# Designing a minibinder against a DUF5643 domain-containing protein

The target is a DUF5643 domain-containing protein from an unclassified Paraclostridium, and the sequence shown may be just one domain of it.

Target sequence: MNGEWVFEFKTDRKDLELDTKSLKLNQSFELGKDETITLKEYRTNALGPNIIYDRNIHNKDLVSYDIKLLGKDNLGNDVEFYLINANENKGKLTLSNLEENLDKNATELKLVPYAAKQPNTSGKMSDDFKKIGDAFTINLNELK

The binder is an 84-residue minibinder with two helices.

Starting sequence: HDSDDDIEEELREFLREIKEIVEKFLEELRDLLERFKRKADNGELTEEELMRYLFKIYRLFERFFYKVKKYIQWFIRKIARKNQ

Modelled complex:
């Protein structure tokens, strides 16, 4: 019946993408004069949500930013996304490790974007987060 | 000799910043592991919750290594520029 098998080393990401729901985003924010980021996608599965952004780097002088999105869901719960990693083209945010998970009944996130230049001008990896844009909304009912 | 003192000062600053990155990571990891242990001790972990905690740990490591890499890259280029 199932007489064929393959030894395969599978990654968690491959399995997770099979059950992923997503929605499109299009909010853009300026990181000083160095970079523009554009949120492109909110993805979620059983392991939690990610937000993917595109980078448009204007200044290549070794400037890097940490990113946070801070706010609340429509039920009043605090919500925080922070940066996992980025390459030259994209960055990925996830729920901070202080969050258990989003409330199952949440239908909307209202978030404010913040960034910190890391290292800063003094060469420190400090958490000097500054607001970089207005509040925006993610409608979780749009997940598909 | 004065240039040697400048390099030593830059290296001390580098190690201080690496230490701060490590300390922030360890604080976050400790908080996460304490929550994980508390749920495990109370018999409150489903298999799905276990997987979520394991992935949170993995993502903490991803973020940590990313910050270390970015700082080291910045530092190397800073030193290389001064040697021109």
């Amino acid at each position: 019946m199932n007489g064929e098998w393959v030894f395969e080393f599978k990654t968690d990401r491959k399995d997770l993408e099979l059950d992923t729901k997503s929605l499109k985003l299009n909010q853009s924010f300026e990181l000083g004069k160095d970079e523009t980021i554009t949120l492109k996608e909110y993805r979620t599965n059983a392991l939690g949500p990610n937000i993917i952004y595109d980078r448009n780097i204007h200044n290549k002088d070794l400037v890097s930013y940490d990113i946070k999105l801070l706010g609340k869901d429509n039920l009043g719960n605090d919500v925080e996304f922070y940066l996992i990693n980025a390459n030259e083209n994209k960055g990925k945010l996830t729920l901070s490790n202080l969050e258990e998970n989003l409330d199952k009944n949440a239908t909307e996130l209202k978030l404010v974007p913040y960034a910190a230049k890391q290292p800063n001008t003094s060469g420190k990896m400090s958490d000097d987060f500054k607001k970089i844009g207005d509040a925006f909304t993610i409608n979780l009912n749009e997940l598909k | 000799h004065d240039s040697d003192d400048d390099i030593e000062e830059e290296l001390r600053e580098f190690l201080r910043e690496i230490k701060e990155i490590v300390e922030k990571f360890l604080e976050e990891l400790r908080d996460l592991l304490e929550r994980f242990k508390r749920k495990a001790d109370n018999g409150e972990l489903t298999e799905e919750e276990l997987m979520r905690y394991l992935f949170k740990i993995y993502r903490l490591f991803e973020r940590f290594f990313y910050k270390v890499k970015k700082y080291i890259q910045w530092f190397i280029r800073k030193i290389a520029r001064k040697n021109q």

The site on the target combines strand residues, including D66 and Y82 to A86, with loops around L47, L62, E100 and M125. The binder's second helix supplies most of the starting contacts, while its first helix reaches target N97, K124, M125 and D127.

All structures and binding outcomes here are computed, and none has been tested by experiment. Each round makes replacements in the baseline, the best design so far, which begins as the starting sequence.

1. How does Y53L/R63H alter the way the binder recognises the target? Prediction: Recognition worsens. On the second helix, Y53 hydrogen-bonds to target E100, whereas leucine finds no lasting partner. Histidine at 63 still reaches target Y82 and the L83 backbone but lacks arginine's salt bridge to D66. Either lost link to an acidic residue could be responsible.

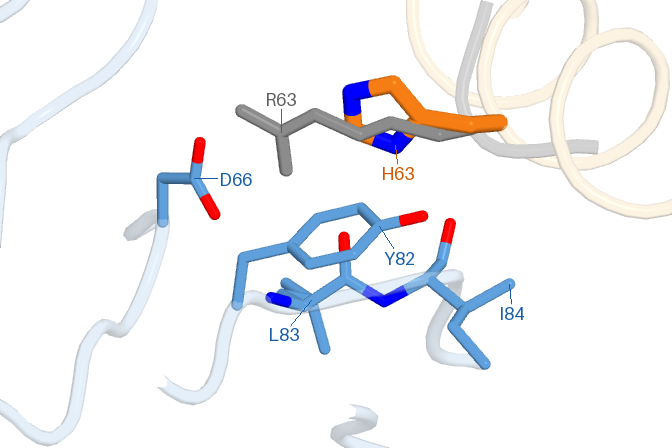
R63H beside target D66, Y82, L83 and I84, with the old side chain gray, the new one orange and target residues blue. Here and below, any dashes link polar atoms that lie close in one sampled model; the text follows the consensus of the predictions, so the two can differ.

2. What is the effect of E48L/W74V on binding? Prediction: Strongly negative. Leucine at 48 rests against target A46, as glutamate does. Farther along the second helix, W74 lies against target P119 and G123, which the much smaller valine only grazes. The binder shifts, and its first helix loses salt bridges to target K124 and D127. Removing the broad ring is the likelier cause, though it is not tested alone.

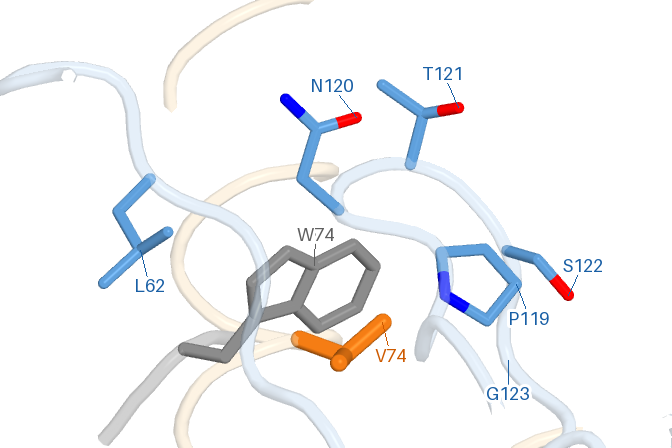
W74V with target L62 and the loop from P119 to G123.

3. Is binding better after E17I/K39N, or not? Prediction: No, it is worse. Isoleucine at 17, on the first helix, touches target K124 and M125 but cannot reproduce glutamate's salt bridge to the former or hydrogen bond to the backbone of the latter. Binder position 39 hardly reaches target E100 with either side chain, so the lost polar contacts at 17 seem the better explanation.

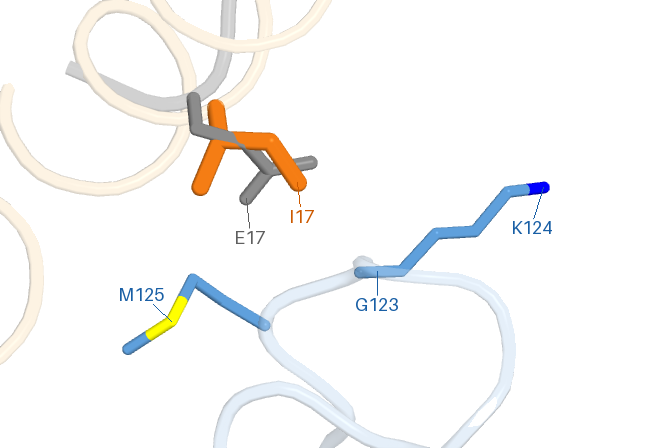
E17I beside target G123, K124 and M125.

4. How does L60E/R63N alter recognition of the target? Prediction: Recognition worsens. Asparagine at 63 hydrogen-bonds to the backbone of target L83 and I84, but gives up the D66 salt bridge and the packing against Y82 and I84. Glutamate at 60 only brushes target Y82, adding a charge with no evident partner. Binder K67 also loses its hydrogen bond to target Q118.

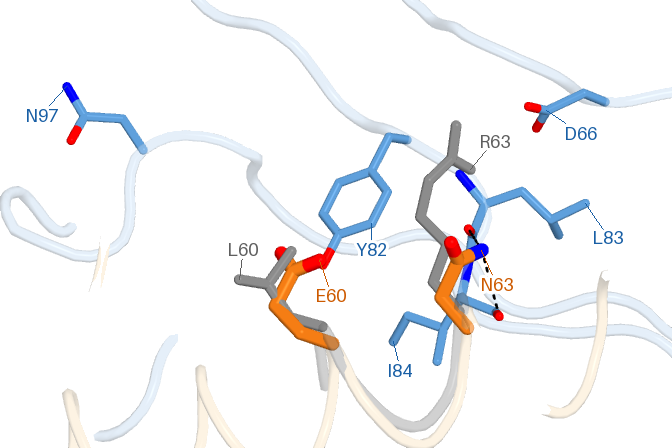
R63N and L60E with target D66, Y82, L83, I84 and N97.

5. What is the effect of R52K/L60N on binding? Prediction: Neutral. Lysine at 52 keeps contact with target L47 and reaches N101, but loses arginine's packing and backbone hydrogen bond at A46. Asparagine at 60 forms a hydrogen bond to target N97, which leucine scarcely meets. The gain and loss may cancel, and the baseline stays as it is.

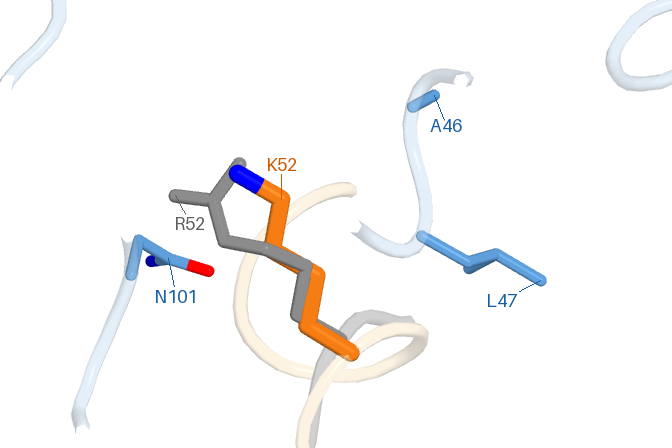
R52K beside target A46, L47 and N101.

6. Does R52K/R63Y make binding better? Prediction: No, it makes it worse. Tyrosine at 63 lies against target Y82, L83 and I84, yet makes neither the D66 salt bridge nor the L83 backbone hydrogen bond. The binder moves, and its K52 only skims target A46 and L47. Since R52K is tolerated alongside L60N, the result suggests that aromatic packing cannot stand in for arginine at 63.

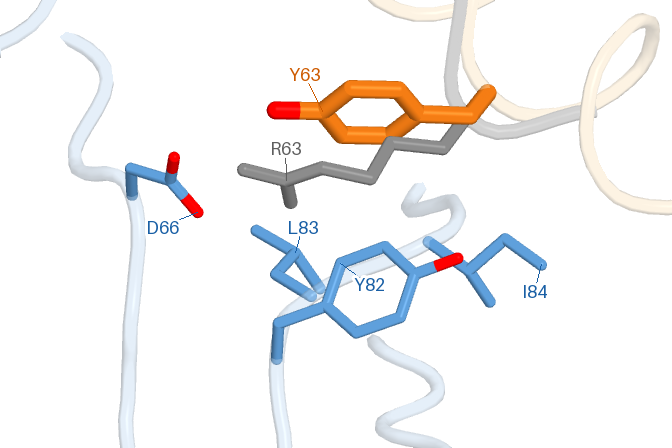
R63Y with target D66, Y82, L83 and I84.

7. How does L29V/K67L change the way the binder recognises the target? Prediction: Recognition worsens greatly. Binder position 29 has no lasting target contact before or after. K67, on the second helix, pairs with target D66, hydrogen-bonds to Q118 and leans on M125. Leucine retains only glancing contact with the last two, and the binder shifts. The missing amine is a plausible cause, although L29V could disturb the binder's own packing.

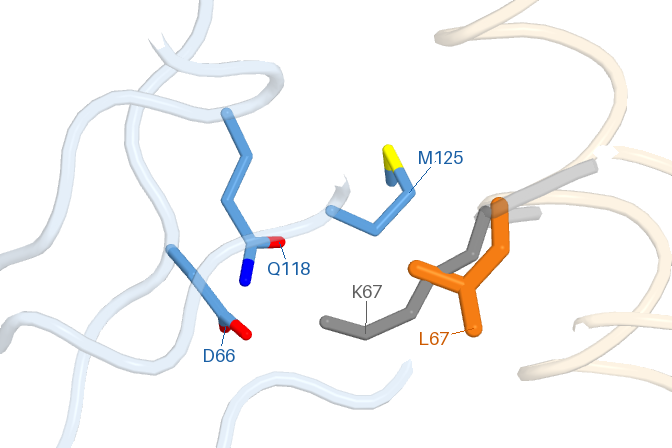
K67L beside target D66, Q118 and M125.

8. What is the effect of R59M/E62S on binding? Prediction: Negative. Both original side chains rest on target I84. Methionine at 59 keeps that contact and adds target T94, while serine at 62 trades it for a hydrogen bond to target N85. These local changes do not clearly explain the result, but the binder also moves, loosening the hold of its E48 and R52 on target A46.

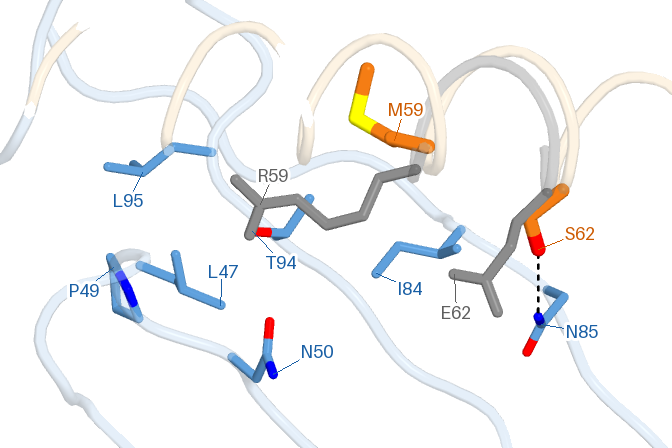
R59M and E62S with target residues including L47, I84, N85 and T94.

9. Is binding better after K67V/R81K, or not? Prediction: No, it is worse. Valine at 67 loses lysine's links to target D66 and Q118 and hardly meets M125. Near the end of the second helix, lysine at 81 keeps the positive charge but not arginine's salt bridge to target D61, perhaps because it is shorter. Each replacement removes a charge pair, so either may contribute.

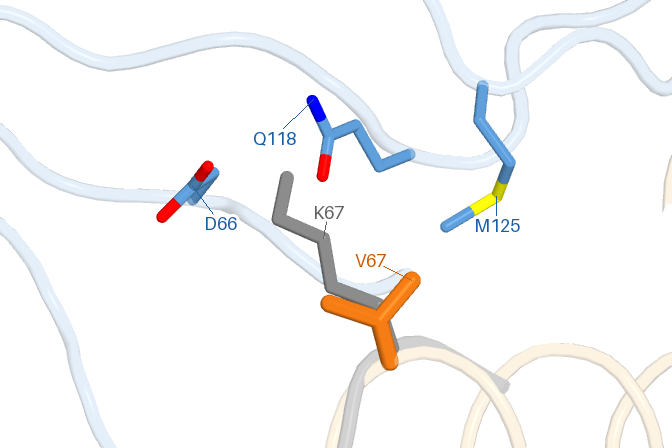
K67V with target D66, Q118 and M125.

10. How does K39R/R63M alter recognition? Prediction: Recognition worsens sharply. Methionine at 63 preserves packing against target Y82 and I84, but not the bonds to D66 and the L83 backbone. Binder position 39 loses its faint contact with target E100, and the binder settles differently. Every replacement of R63 so far removes the salt bridge and accompanies a decline, which points to a need for its charge.

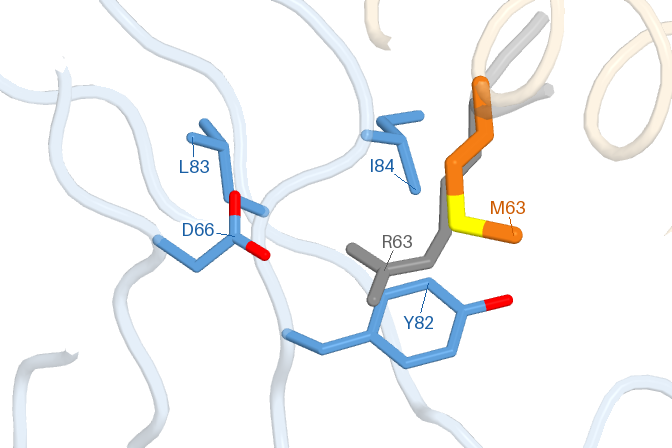
R63M beside target D66, Y82, L83 and I84.

11. How does M51A/R59N affect binding? Prediction: Positively. Binder position 51 only grazes target L47 as either methionine or alanine. Asparagine at 59 keeps arginine's contact with target I84 and adds T94. Methionine gains that same contact in round 8, where the design fares worse, so the contacts alone do not explain the improvement. Both replacements enter the baseline.

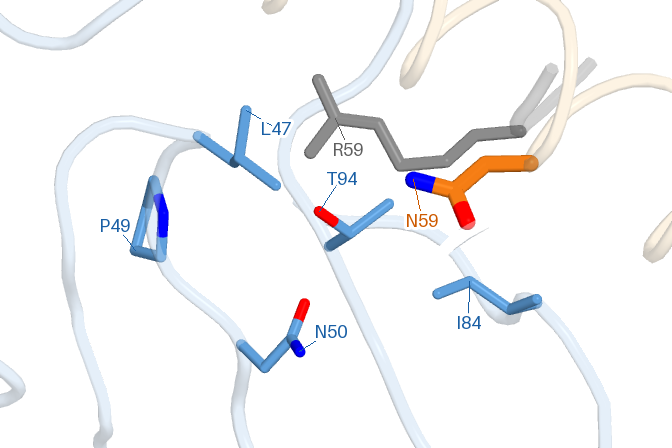
R59N with target L47, P49, N50, I84 and T94.

12. Is binding better after R35K/E48T? Prediction: No better, about the same. Lysine at 35, on the first helix, keeps the hydrogen bond to the backbone of target N97 and adds one to that of L98. Threonine at 48 has only slight contact with target A46, where glutamate packs. Lysine apparently serves as a donor much as arginine does, and neither replacement is kept.

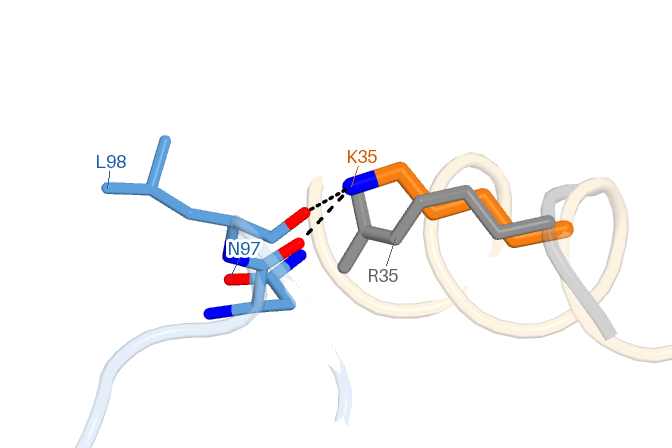
R35K beside target N97 and L98.

13. How does E48L/F55Y alter the way the binder recognises the target? Prediction: Recognition is essentially unchanged. Leucine at 48 maintains contact with target A46. Tyrosine at 55 keeps an aromatic ring against target L47, reaches L16 and hydrogen-bonds to N50. The added contacts bring no clear benefit, possibly because the hydroxyl must give up bonds to water. The baseline stands.

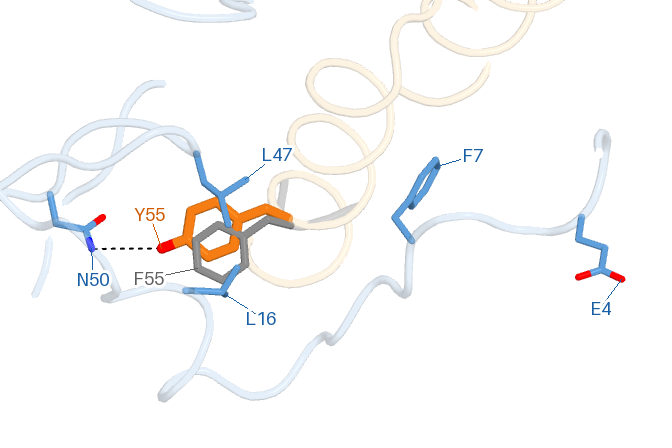
F55Y with target E4, F7, L16, L47 and N50.

14. What is the effect of L32A/K67A on binding? Prediction: Negative. Alanine at 67 loses the bonds to target D66 and Q118 and most contact with M125. Binder K70 takes over Q118 and M125, but not the salt bridge. On the first helix, position 32 switches from target N97 to L98, and binder R35 loses its bond to N97. Both replacements may contribute, but the result fits rounds 7 and 9 in suggesting that 67 needs a charge.

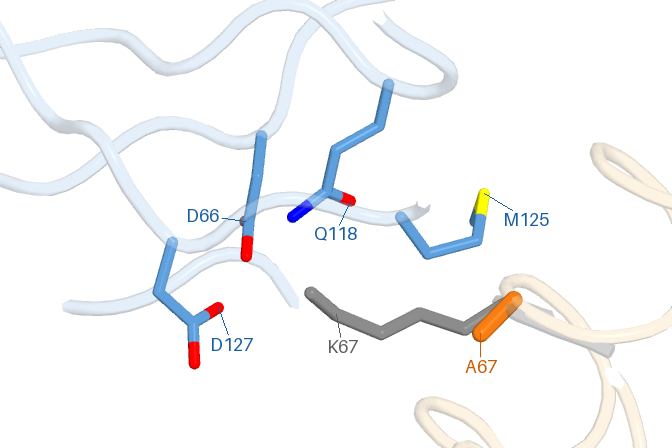
K67A beside target D66, Q118, M125 and D127.

15. Is binding better after Y58Q/W74R, or not? Prediction: No, it is far worse. Glutamine at 58 touches target F7, where tyrosine has no lasting contact. Arginine at 74 still meets target P119 but no longer G123, and binder E17 loses its hold on target K124 and M125. A long, flexible side chain seems a poor substitute for tryptophan's flat ring, though Y58Q may share the cost.

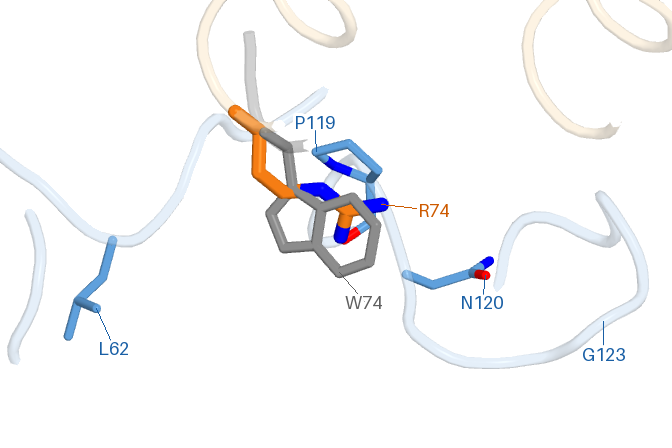
W74R with target L62, P119, N120 and G123.

16. How does E49D/W74Q change recognition of the target? Prediction: Recognition worsens greatly. Shortening binder E49 to aspartate withdraws a negative charge from beside target E100, which should ease repulsion. Glutamine at 74, however, keeps only target P119 and loses G123. The binder shifts and its salt bridges to target K124 and D127 break, as in round 2, again implicating the loss of tryptophan.

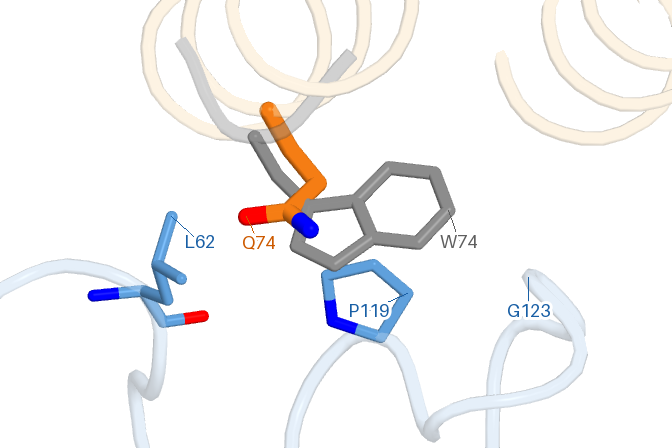
W74Q beside target L62, P119 and G123.

17. What is the effect of E48L/E49K on binding? Prediction: Positive. Binder position 48 stays against target A46. At 49, a glutamate close to the like-charged target E100 becomes a lysine that packs against it. On the first helix, D31 and L32 gain contact with target L98 and K39 pairs with target E99, although R35 loses its bond to target N97. E48L brings no gain in round 13, so the charge reversal is the likelier source. Both replacements join the baseline.

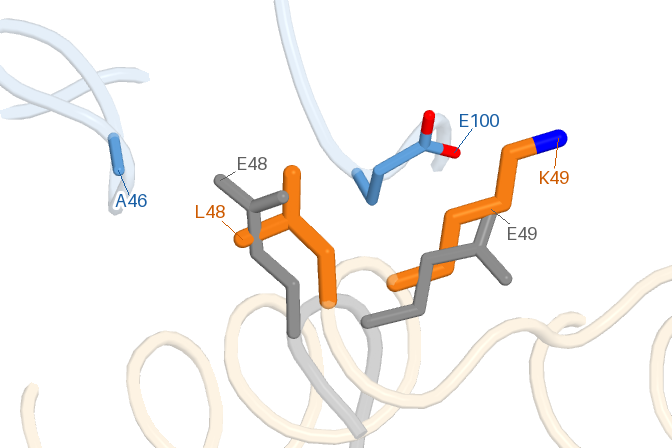
E48L and E49K with target A46 and E100.

18. Does Y53L/W74I make binding better? Prediction: No, it makes it much worse. In this baseline, Y53 hydrogen-bonds to the backbone of target L98 and rests on E100, and leucine does neither. Isoleucine at 74 only skims target L62 and P119. The first helix also loses packing against target L98 and the salt bridge from its R35 to target E99. Hydrophobic character alone appears insufficient to replace this pair of aromatic residues.

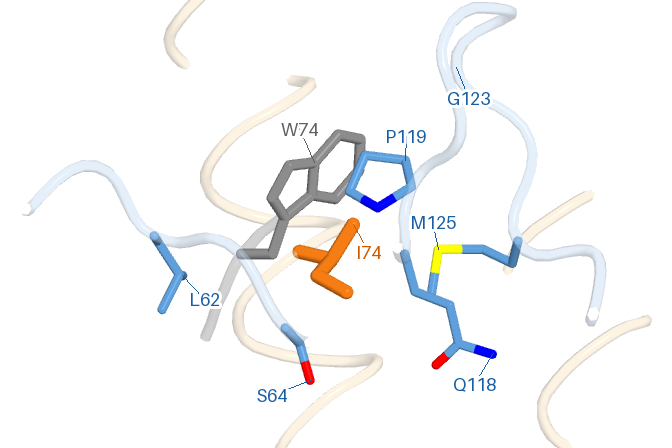
W74I with target residues including L62, P119, G123 and M125.

The best design overall is the one from round 17, carrying E48L/E49K/M51A/R59N. It is predicted to bind better than the starting design, and its interface is modelled with confidence.

Final sequence: HDSDDDIEEELREFLREIKEIVEKFLEELRDLLERFKRKADNGELTELKLARYLFKIYNLFERFFYKVKKYIQWFIRKIARKNQ

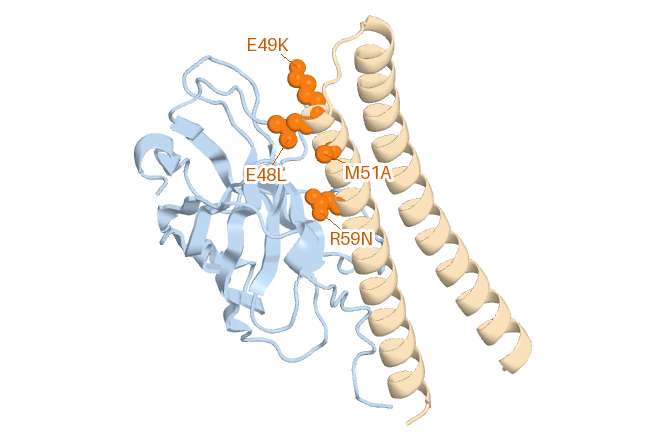
The final complex, with the target pale blue, the binder pale orange and the side chains of E48L/E49K/M51A/R59N as orange spheres.

The predictions favor a binder that meets target D66 with long, positively charged side chains. Binder R63 combines that salt bridge with packing against target Y82 and I84, and binder K67 adds its own salt bridge and a hydrogen bond to target Q118. They also favor tryptophan at 74 against target P119 and G123, since every design with valine, arginine, glutamine or isoleucine there fares far worse. Because replacements come in pairs, these preferences are inferred from recurring patterns.

Around that core, the models favor complementary charges: binder E17 near target K124, and lysine over glutamate at binder 49 beside the acidic loop holding target E99 and E100. Tyrosine at binder 53 appears to suit the same loop. Alanine at 51 and asparagine at 59 help as a pair, while position 48 accepts varied side chains and 55 accepts phenylalanine or tyrosine. The predictions argue against uncharged residues at binder 63 or 67, against giving up the ring at 74, and against trading salt bridges for hydrophobic contact alone.